# Reshaping an antibody against a betaproteobacterial glutathione peroxidase

The surface this antibody covered was a patchwork of strands, loops and a short helix, with hydrophobic side chains lying among charged ones. It belonged to a protein annotated as a glutathione peroxidase from Betaproteobacteria, possibly a single domain of it. Every structure and outcome here was computed, and none was measured.

Target sequence: MTDTPARPEMPDRLSTDPRSPHHVRAIFEHDIGIRFNGKDRGDVAEYCISEGWIRVPAGKTVDRKGQPLLIKLKGTVEAYYR

Starting antibody Fv: VH: QVQLQESGPGLVKPSETLSLTCTVSGGSVNKYWNFWGWIRQPPGKGLEWIGSINFRGITDYNPSLKSRVTISVDTSKNQFSLKMNSMTAADTAVYYCARGLRSEGSFGGGFGGHYFSYWGQGTLVTVSS VL: QSALTQPPSVSGAPGQRVAISCTGSSANIGAGNKVHWYQQLPRTAPKLLIYGNNKRPSGVPDRFSGSQSGTSASLVITGLQPEDEADYFCQSYDRSLEALVFGTGTKVTVL

Computed backbone of the complex, before any changes:
Amino acid sequence: MTDTPARPEMPDRLSTDPRSPHHVRAIFEHDIGIRFNGKDRGDVAEYCISEGWIRVPAGKTVDRKGQPLLIKLKGTVEAYYR
Amino acid sequence: QVQLQESGPGLVKPSETLSLTCTVSGGSVNKYWNFWGWIRQPPGKGLEWIGSINFRGITDYNPSLKSRVTISVDTSKNQFSLKMNSMTAADTAVYYCARGLRSEGSFGGGFGGHYFSYWGQGTLVTVSS
Amino acid sequence: QSALTQPPSVSGAPGQRVAISCTGSSANIGAGNKVHWYQQLPRTAPKLLIYGNNKRPSGVPDRFSGSQSGTSASLVITGLQPEDEADYFCQSYDRSLEALVFGTGTKVTVL
Repeated sequence: MTDTPARPEMPDRLSTDPRSPHHVRAIFEHDIGIRFNGKDRGDVAEYCISEGWIRVPAGKTVDRKGQPLLIKLKGTVEAYYR
Repeated sequence: QVQLQESGPGLVKPSETLSLTCTVSGGSVNKYWNFWGWIRQPPGKGLEWIGSINFRGITDYNPSLKSRVTISVDTSKNQFSLKMNSMTAADTAVYYCARGLRSEGSFGGGFGGHYFSYWGQGTLVTVSS
Repeated sequence: QSALTQPPSVSGAPGQRVAISCTGSSANIGAGNKVHWYQQLPRTAPKLLIYGNNKRPSGVPDRFSGSQSGTSASLVITGLQPEDEADYFCQSYDRSLEALVFGTGTKVTVL
């Protein structure tokens, strides 16, 4: 690839988990922001705009592999390139 | 795009502490998806992972170095730092800071696997009496 | 003993194919941990070349490809170019060492 491809549109659903079918690595090459109920959050592991939720770490709780356990919060989601 | 720049002294005396800072632009140290790592390379030799820190300030260190390494993050300055105690001539190396992303795989302790998508230019640290 | 072993050097003429092995164990590649590859041009920082065994970041030519089988991985460069002369490192996670580990490195020389 000789030129950087155009930035993908921010999708309806995006996951930071590379195993997820909703993972779009090219988006993470850019500086992006996620707003939840009008406030920027840096702790978003996954979002869905149409269903109106984000997944975020639940305090210090971890799964059996030592990764943060995630909780779903319902609300208004905006995703954008900075 | 994320850019990283190491800063700190290029010369450290034996037994003293190395202190380096990495300044991040085009991205934020306070984001879930970013890991922030330190890697070193002795001149003419290979790469060694020192440790990484996540958005919450949780660290994952190479166990071979853990007893003398501290990595920290300063979200107000968008920086992360390395301190390494008890430096010796064997610690002479180019030190890189880097931005990491989560890798697929079997998850052991710490963060699990991650890989380094962007690297600073590196800074040579010489340990000499 | 290095967790990921690479040949110290390989060489080829322009246009040829070269392959670089990354030999691991059941504690790293054999545990299903993905392999990443970095290119380090002379006197520069490493640059991500391949991630997740076989995926290329934006801007990496398709003449670079990666694969994994069993406890080993391979980076292949087809159509070798003079600018490919560099050191190449594989990287994975080793659950026995509880660390990210880099391979021993391979110098590619273009003849």

H: and L: mark the antibody's heavy and light chains, and unprefixed residues belong to the target. Numbering runs sequentially along each chain, without an antibody numbering scheme. Each mutant was built on the running best and compared with it.

## 1. H:E104Y

H:Glu104, in CDR-H3, lay against the target's Pro18 and Arg19. The H:E104Y variant was predicted to bind less tightly than the running best, still the starting antibody. Its placement was too uncertain to read contacts from, but an acid may suit the neighborhood of Arg19 better than a bulky neutral ring.

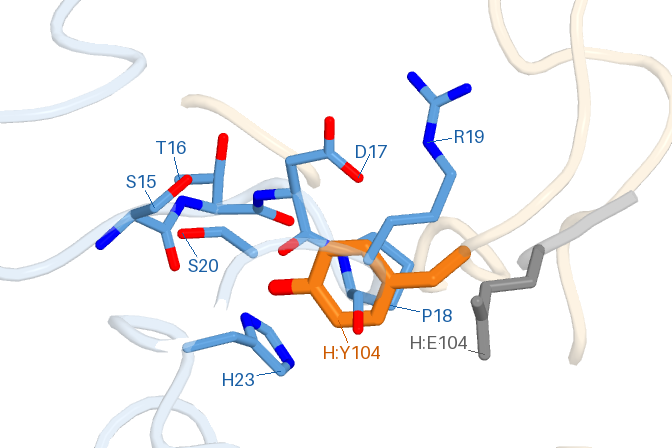
H:E104Y near Pro18 and Arg19, with the old side chain gray, the new one orange and target residues blue. These views use one predicted model apiece and draw its polar contacts as dashes; only those that persist from model to model count as bonds in the text.

## 2. H:Y32H and H:F107E

H:Tyr32, in CDR-H1, nestled against Thr16, Asp43, Val44, Ala45 and Pro57 and made a backbone hydrogen bond with Gly42. H:Phe107, in CDR-H3, rested on Lys65. This pair was dropped, with binding predicted to be worse. No reliable pose emerged. Histidine might fill the tyrosine's site poorly, though either change could have been responsible.

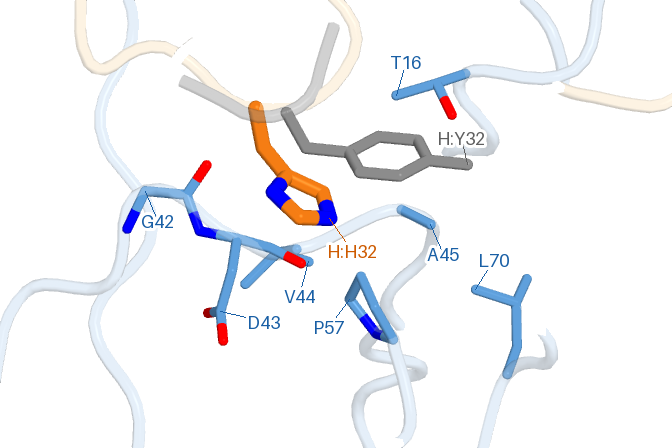
H:Y32H among Thr16, Gly42, Asp43, Val44, Ala45 and Pro57.

## 3. H:L101A and H:E104S

In CDR-H3, H:Leu101 only grazed Arg25, while H:Glu104 lay on Pro18 and Arg19. The model suggested that these changes together hindered recognition of the target. It could not place the mutant with confidence. Both side chains shrank and the acid near Arg19 disappeared again, but those effects could not be separated.

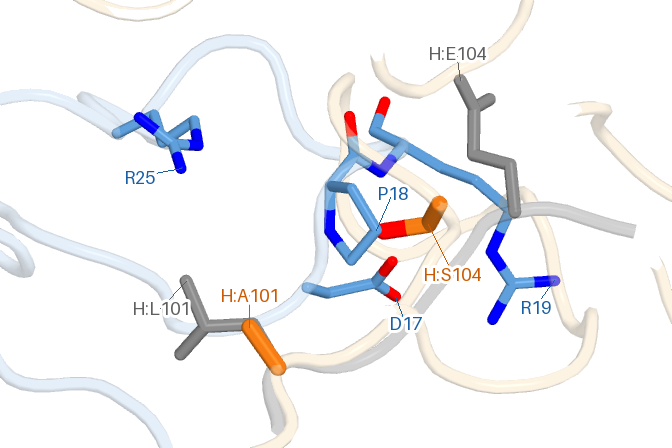
H:L101A and H:E104S near Pro18, Arg19 and Arg25.

## 4. L:Y51H

L:Tyr51, a framework residue, leaned on Arg25 in the target's helix. By the prediction, L:Y51H probably left the antibody binding less tightly. With no dependable pose, there were no contacts to explain the loss in this background.

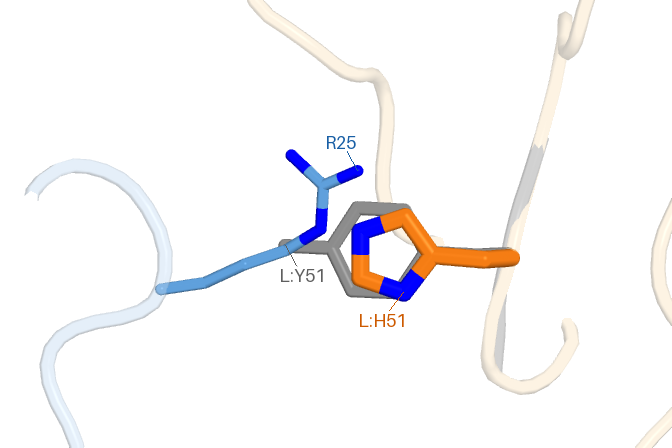
L:Y51H beside Arg25.

## 5. H:G108Y

H:Gly108, in a glycine-rich stretch of CDR-H3, had no consistent contact with the target. The modelled complex bearing H:G108Y was likely looser than that of the running best. Its geometry was unresolved, so I can only guess that a large ring was awkward in this loop.

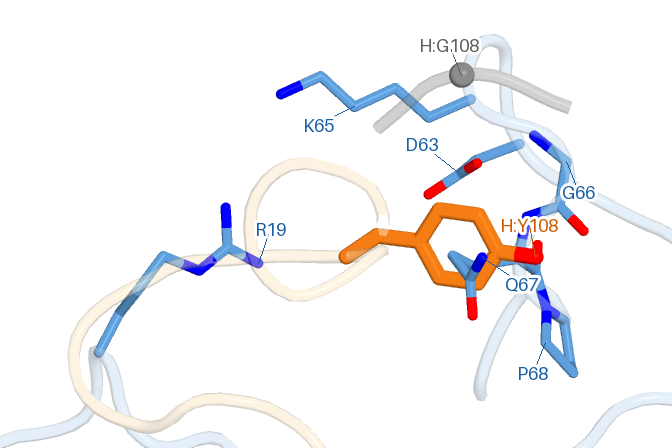
H:G108Y near Arg19, Lys65, Gly66 and Gln67.

## 6. H:Y115D

H:Tyr115, late in CDR-H3, hydrogen-bonded to Arg25. For the antibody carrying H:Y115D, predicted association was favored over the running best, and the change was carried forward. The aspartate formed a salt bridge with Arg25, and H:Leu101 now packed against Phe28. Giving the arginine an oppositely charged partner probably helped, and the smaller side chain may have let the loop settle closer.

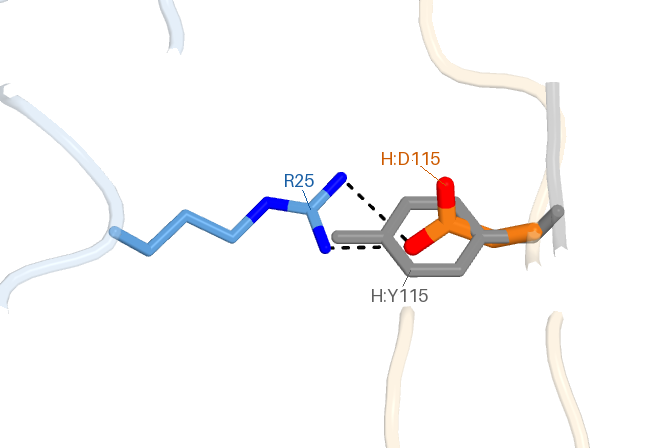
H:Y115D beside Arg25.

## 7. H:Y32R

H:Tyr32 still held its site along Gly42 to Ala45, against Thr16 and Pro57, and now also reached Pro68. The H:Y32R variant was predicted to bind far less tightly than the running best. It had no trustworthy pose. Despite the nearby Asp43, this site seemed to need a broad aromatic face more than a positive charge, a reading also consistent with the histidine mutant.

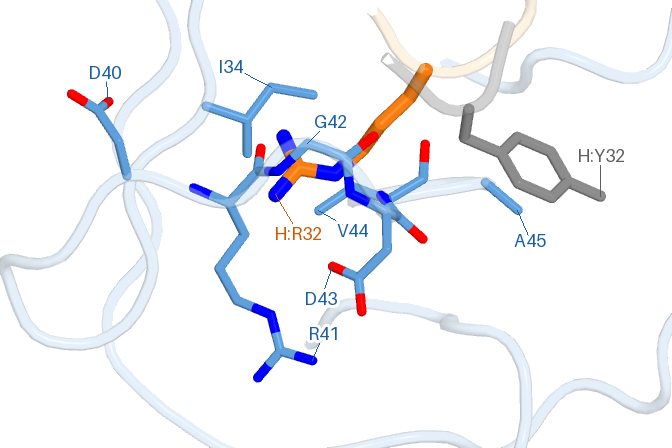
H:Y32R near Asp40, Gly42, Asp43, Val44 and Ala45.

## 8. H:R102G and H:G109N

In CDR-H3, H:Arg102 packed against Pro18, and H:Gly109 brushed Gln67. Predicted binding was worse, and the pair was discarded. H:Gly102 scarcely reached Pro18, while H:Asn109 merely skimmed Gly66. Uncovering the proline was a plausible cost, although replacing the flexible glycine could also have mattered.

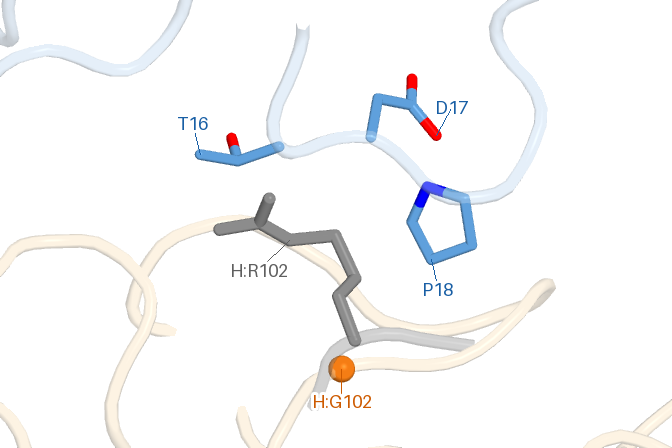
H:R102G near Thr16, Asp17 and Pro18.

## 9. H:F55I and H:L101I

H:Phe55, in CDR-H2, rested on Asp43, and H:Leu101 lay across Arg25 and Phe28. The model suggested that this combination severely hindered recognition. No convincing pose remained. Both replacements were hydrophobic, so shape was the likelier problem: isoleucine branches near the backbone and reproduces neither a flat ring nor leucine's tip. Which site suffered more was unclear.

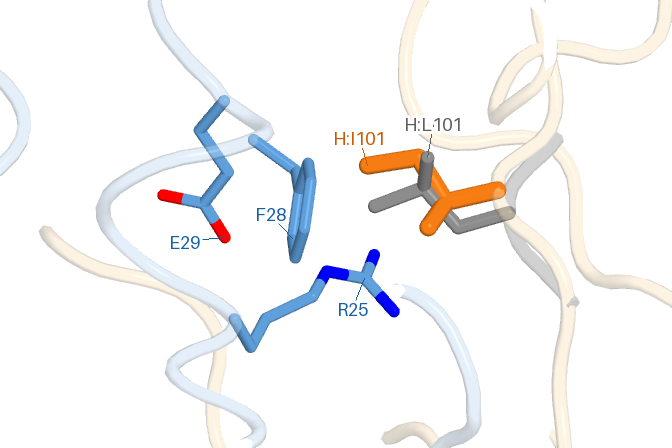
H:L101I near Arg25, Phe28 and Glu29.

## 10. H:Y118H and L:Y93F

H:Tyr118, at the end of CDR-H3, lightly touched Pro5 and Glu29, and L:Tyr93, in CDR-L3, grazed Lys65. In the prediction, these changes probably left the antibody binding about as tightly, and they were not kept. H:His118 still brushed Glu29, L:Phe93 had no lasting contact, and L:Ser58 gained a hydrogen bond to Glu29. Such marginal positions apparently had little to lose.

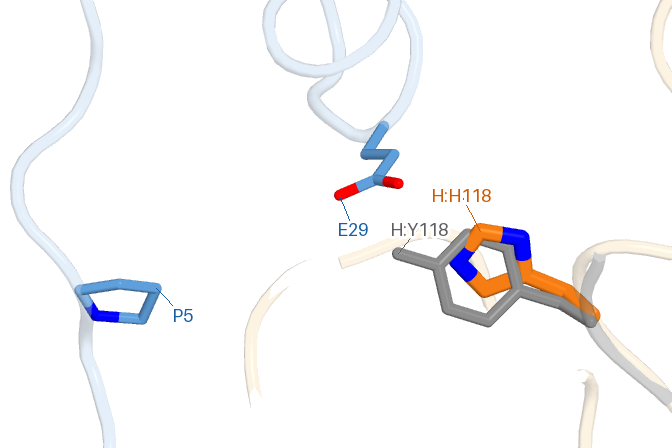
H:Y118H near Pro5 and Glu29.

## 11. H:K31R and H:G108L

H:Lys31, in CDR-H1, sat near the like charge of Arg82, and H:Gly108 still had no steady partner. The modelled complex bearing both changes was likely tighter, and this mutant became the running best. H:Arg31 hydrogen-bonded to the backbone of Ile32, as the lysine had in the starting model, and remained near Arg82. H:Leu108 just reached Lys65. Arginine's guanidinium may have held that backbone bond more securely, but neither change was tested alone.

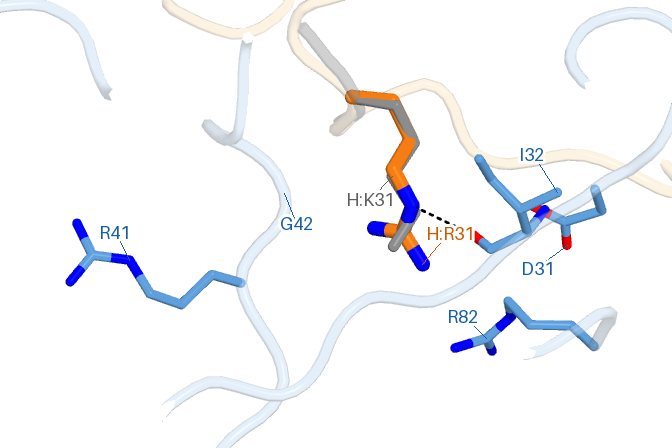
H:K31R near Asp31, Ile32, Gly42 and Arg82.

## 12. H:W33I

H:Trp33, in CDR-H1, spanned Thr16, Phe28, Ile32 and Ile34. For the antibody carrying H:W33I, predicted association was strongly disfavored. The isoleucine kept Thr16 and Phe28 but lost both target isoleucines, and a salt bridge from H:Arg56 to Asp43 disappeared. A new salt bridge from H:Arg31 to Asp31 and a backbone hydrogen bond between L:Ser58 and Glu29 did not compensate. The hydrophobic patch apparently needed the full breadth of the indole.

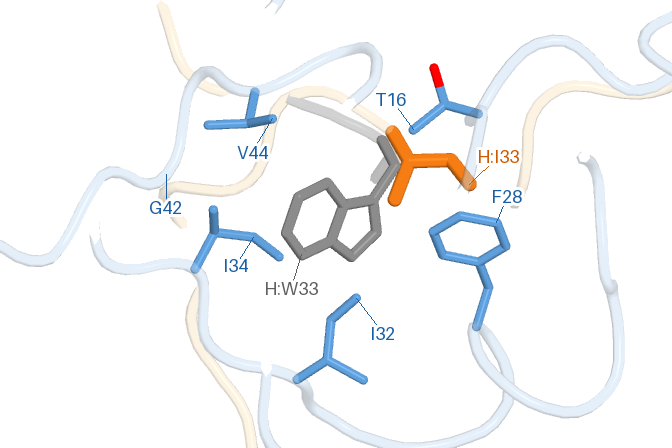
H:W33I among Thr16, Phe28, Ile32 and Ile34.

## 13. H:F55Y and L:Y51H

H:Phe55 lay on Asp43, and L:Tyr51 on Arg25. This variant was predicted to bind more tightly than the running best, and both changes were retained. H:Tyr55 kept the packing on Asp43, and L:His51 both packed against Arg25 and hydrogen-bonded to it, although H:Arg56 lost its salt bridge to Asp43. L:Y51H had fared worse alone in the starting antibody. Perhaps H:Asp115 had since altered the setting around Arg25, or perhaps H:F55Y supplied the gain.

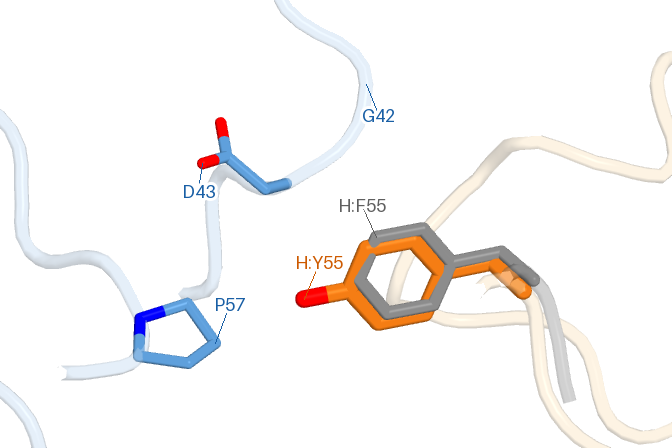
H:F55Y near Gly42, Asp43 and Pro57.

## 14. H:E104Y

H:Glu104 still lay against Pro18 and Arg19, now in a different background. Binding was predicted to be worse, so the change was dropped. This time the pose was readable: the tyrosine touched both residues, but H:Arg102 lost its packing on Pro18. The ring may have crowded its neighbor while also removing a useful negative charge.

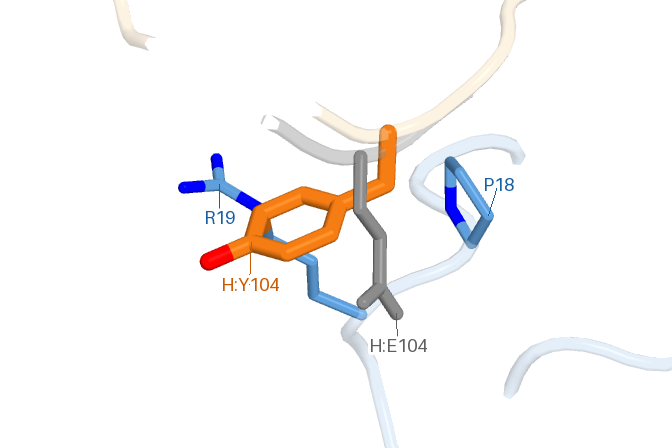
H:E104Y beside Pro18 and Arg19.

## 15. H:G26I

H:Gly26, at the start of CDR-H1, made only glancing contact with Asp31. The model suggested that H:G26I enhanced recognition, and it was kept. The isoleucine itself had no consistent target contact, but H:Gln1 gained a backbone-to-backbone hydrogen bond with Glu29, and H:Ser28 a hydrogen bond to Asp31. The benefit was probably indirect, with a stiffer loop positioning its neighbors better.

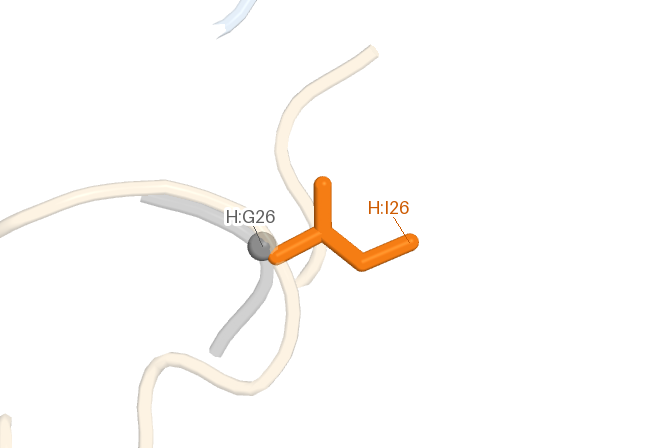
Close-up of H:G26I, with no target residue near enough to be drawn.

## What this target wants from a binder

The best design overall carried H:G26I, H:K31R, H:F55Y, H:G108L, H:Y115D and L:Y51H. It had a confidently modelled interface and was predicted to bind far better than the starting antibody.

Final antibody Fv: VH: QVQLQESGPGLVKPSETLSLTCTVSIGSVNRYWNFWGWIRQPPGKGLEWIGSINYRGITDYNPSLKSRVTISVDTSKNQFSLKMNSMTAADTAVYYCARGLRSEGSFLGGFGGHDFSYWGQGTLVTVSS VL: QSALTQPPSVSGAPGQRVAISCTGSSANIGAGNKVHWYQQLPRTAPKLLIHGNNKRPSGVPDRFSGSQSGTSASLVITGLQPEDEADYFCQSYDRSLEALVFGTGTKVTVL

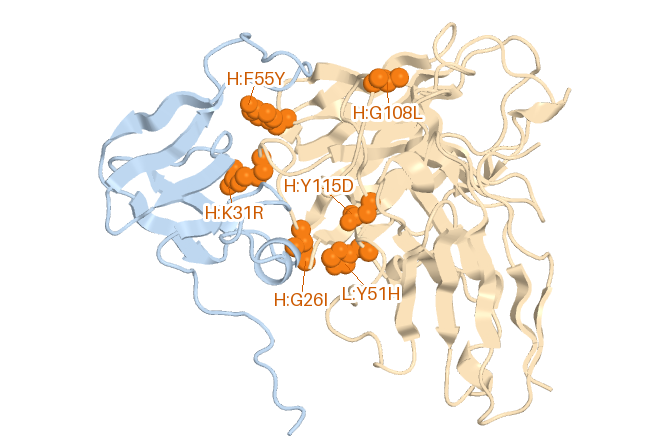
The whole final complex, with the target pale blue, the antibody pale orange and side chains that differ from the start as orange spheres.

The predictions favored two large aromatics as the core of the interface: H:Tyr32 against Gly42 to Ala45 and Pro57, and H:Trp33 across Phe28, Ile32 and Ile34. At Arg25 they favored an acid, H:Asp115, with H:Leu101 and L:His51 packed alongside. Around Pro18 and Arg19, they favored keeping the long side chain of H:Arg102 and the acidic H:Glu104.

At the rim, the computed results supported a residue stiffer than glycine at H:26. On the weaker evidence of paired changes, they also supported a ring at H:55 and arginine at H:31, which in the final model bonded to the Ile32 backbone and formed a salt bridge with Asp40.

The predictions argued most strongly against arginine at H:32, a smaller aliphatic at H:33, and isoleucine at H:55 and H:101 together. They also disfavored tyrosine at H:104 and, in the starting background, at H:108. Here, added polar contacts did not make up for lost packing in the aromatic core.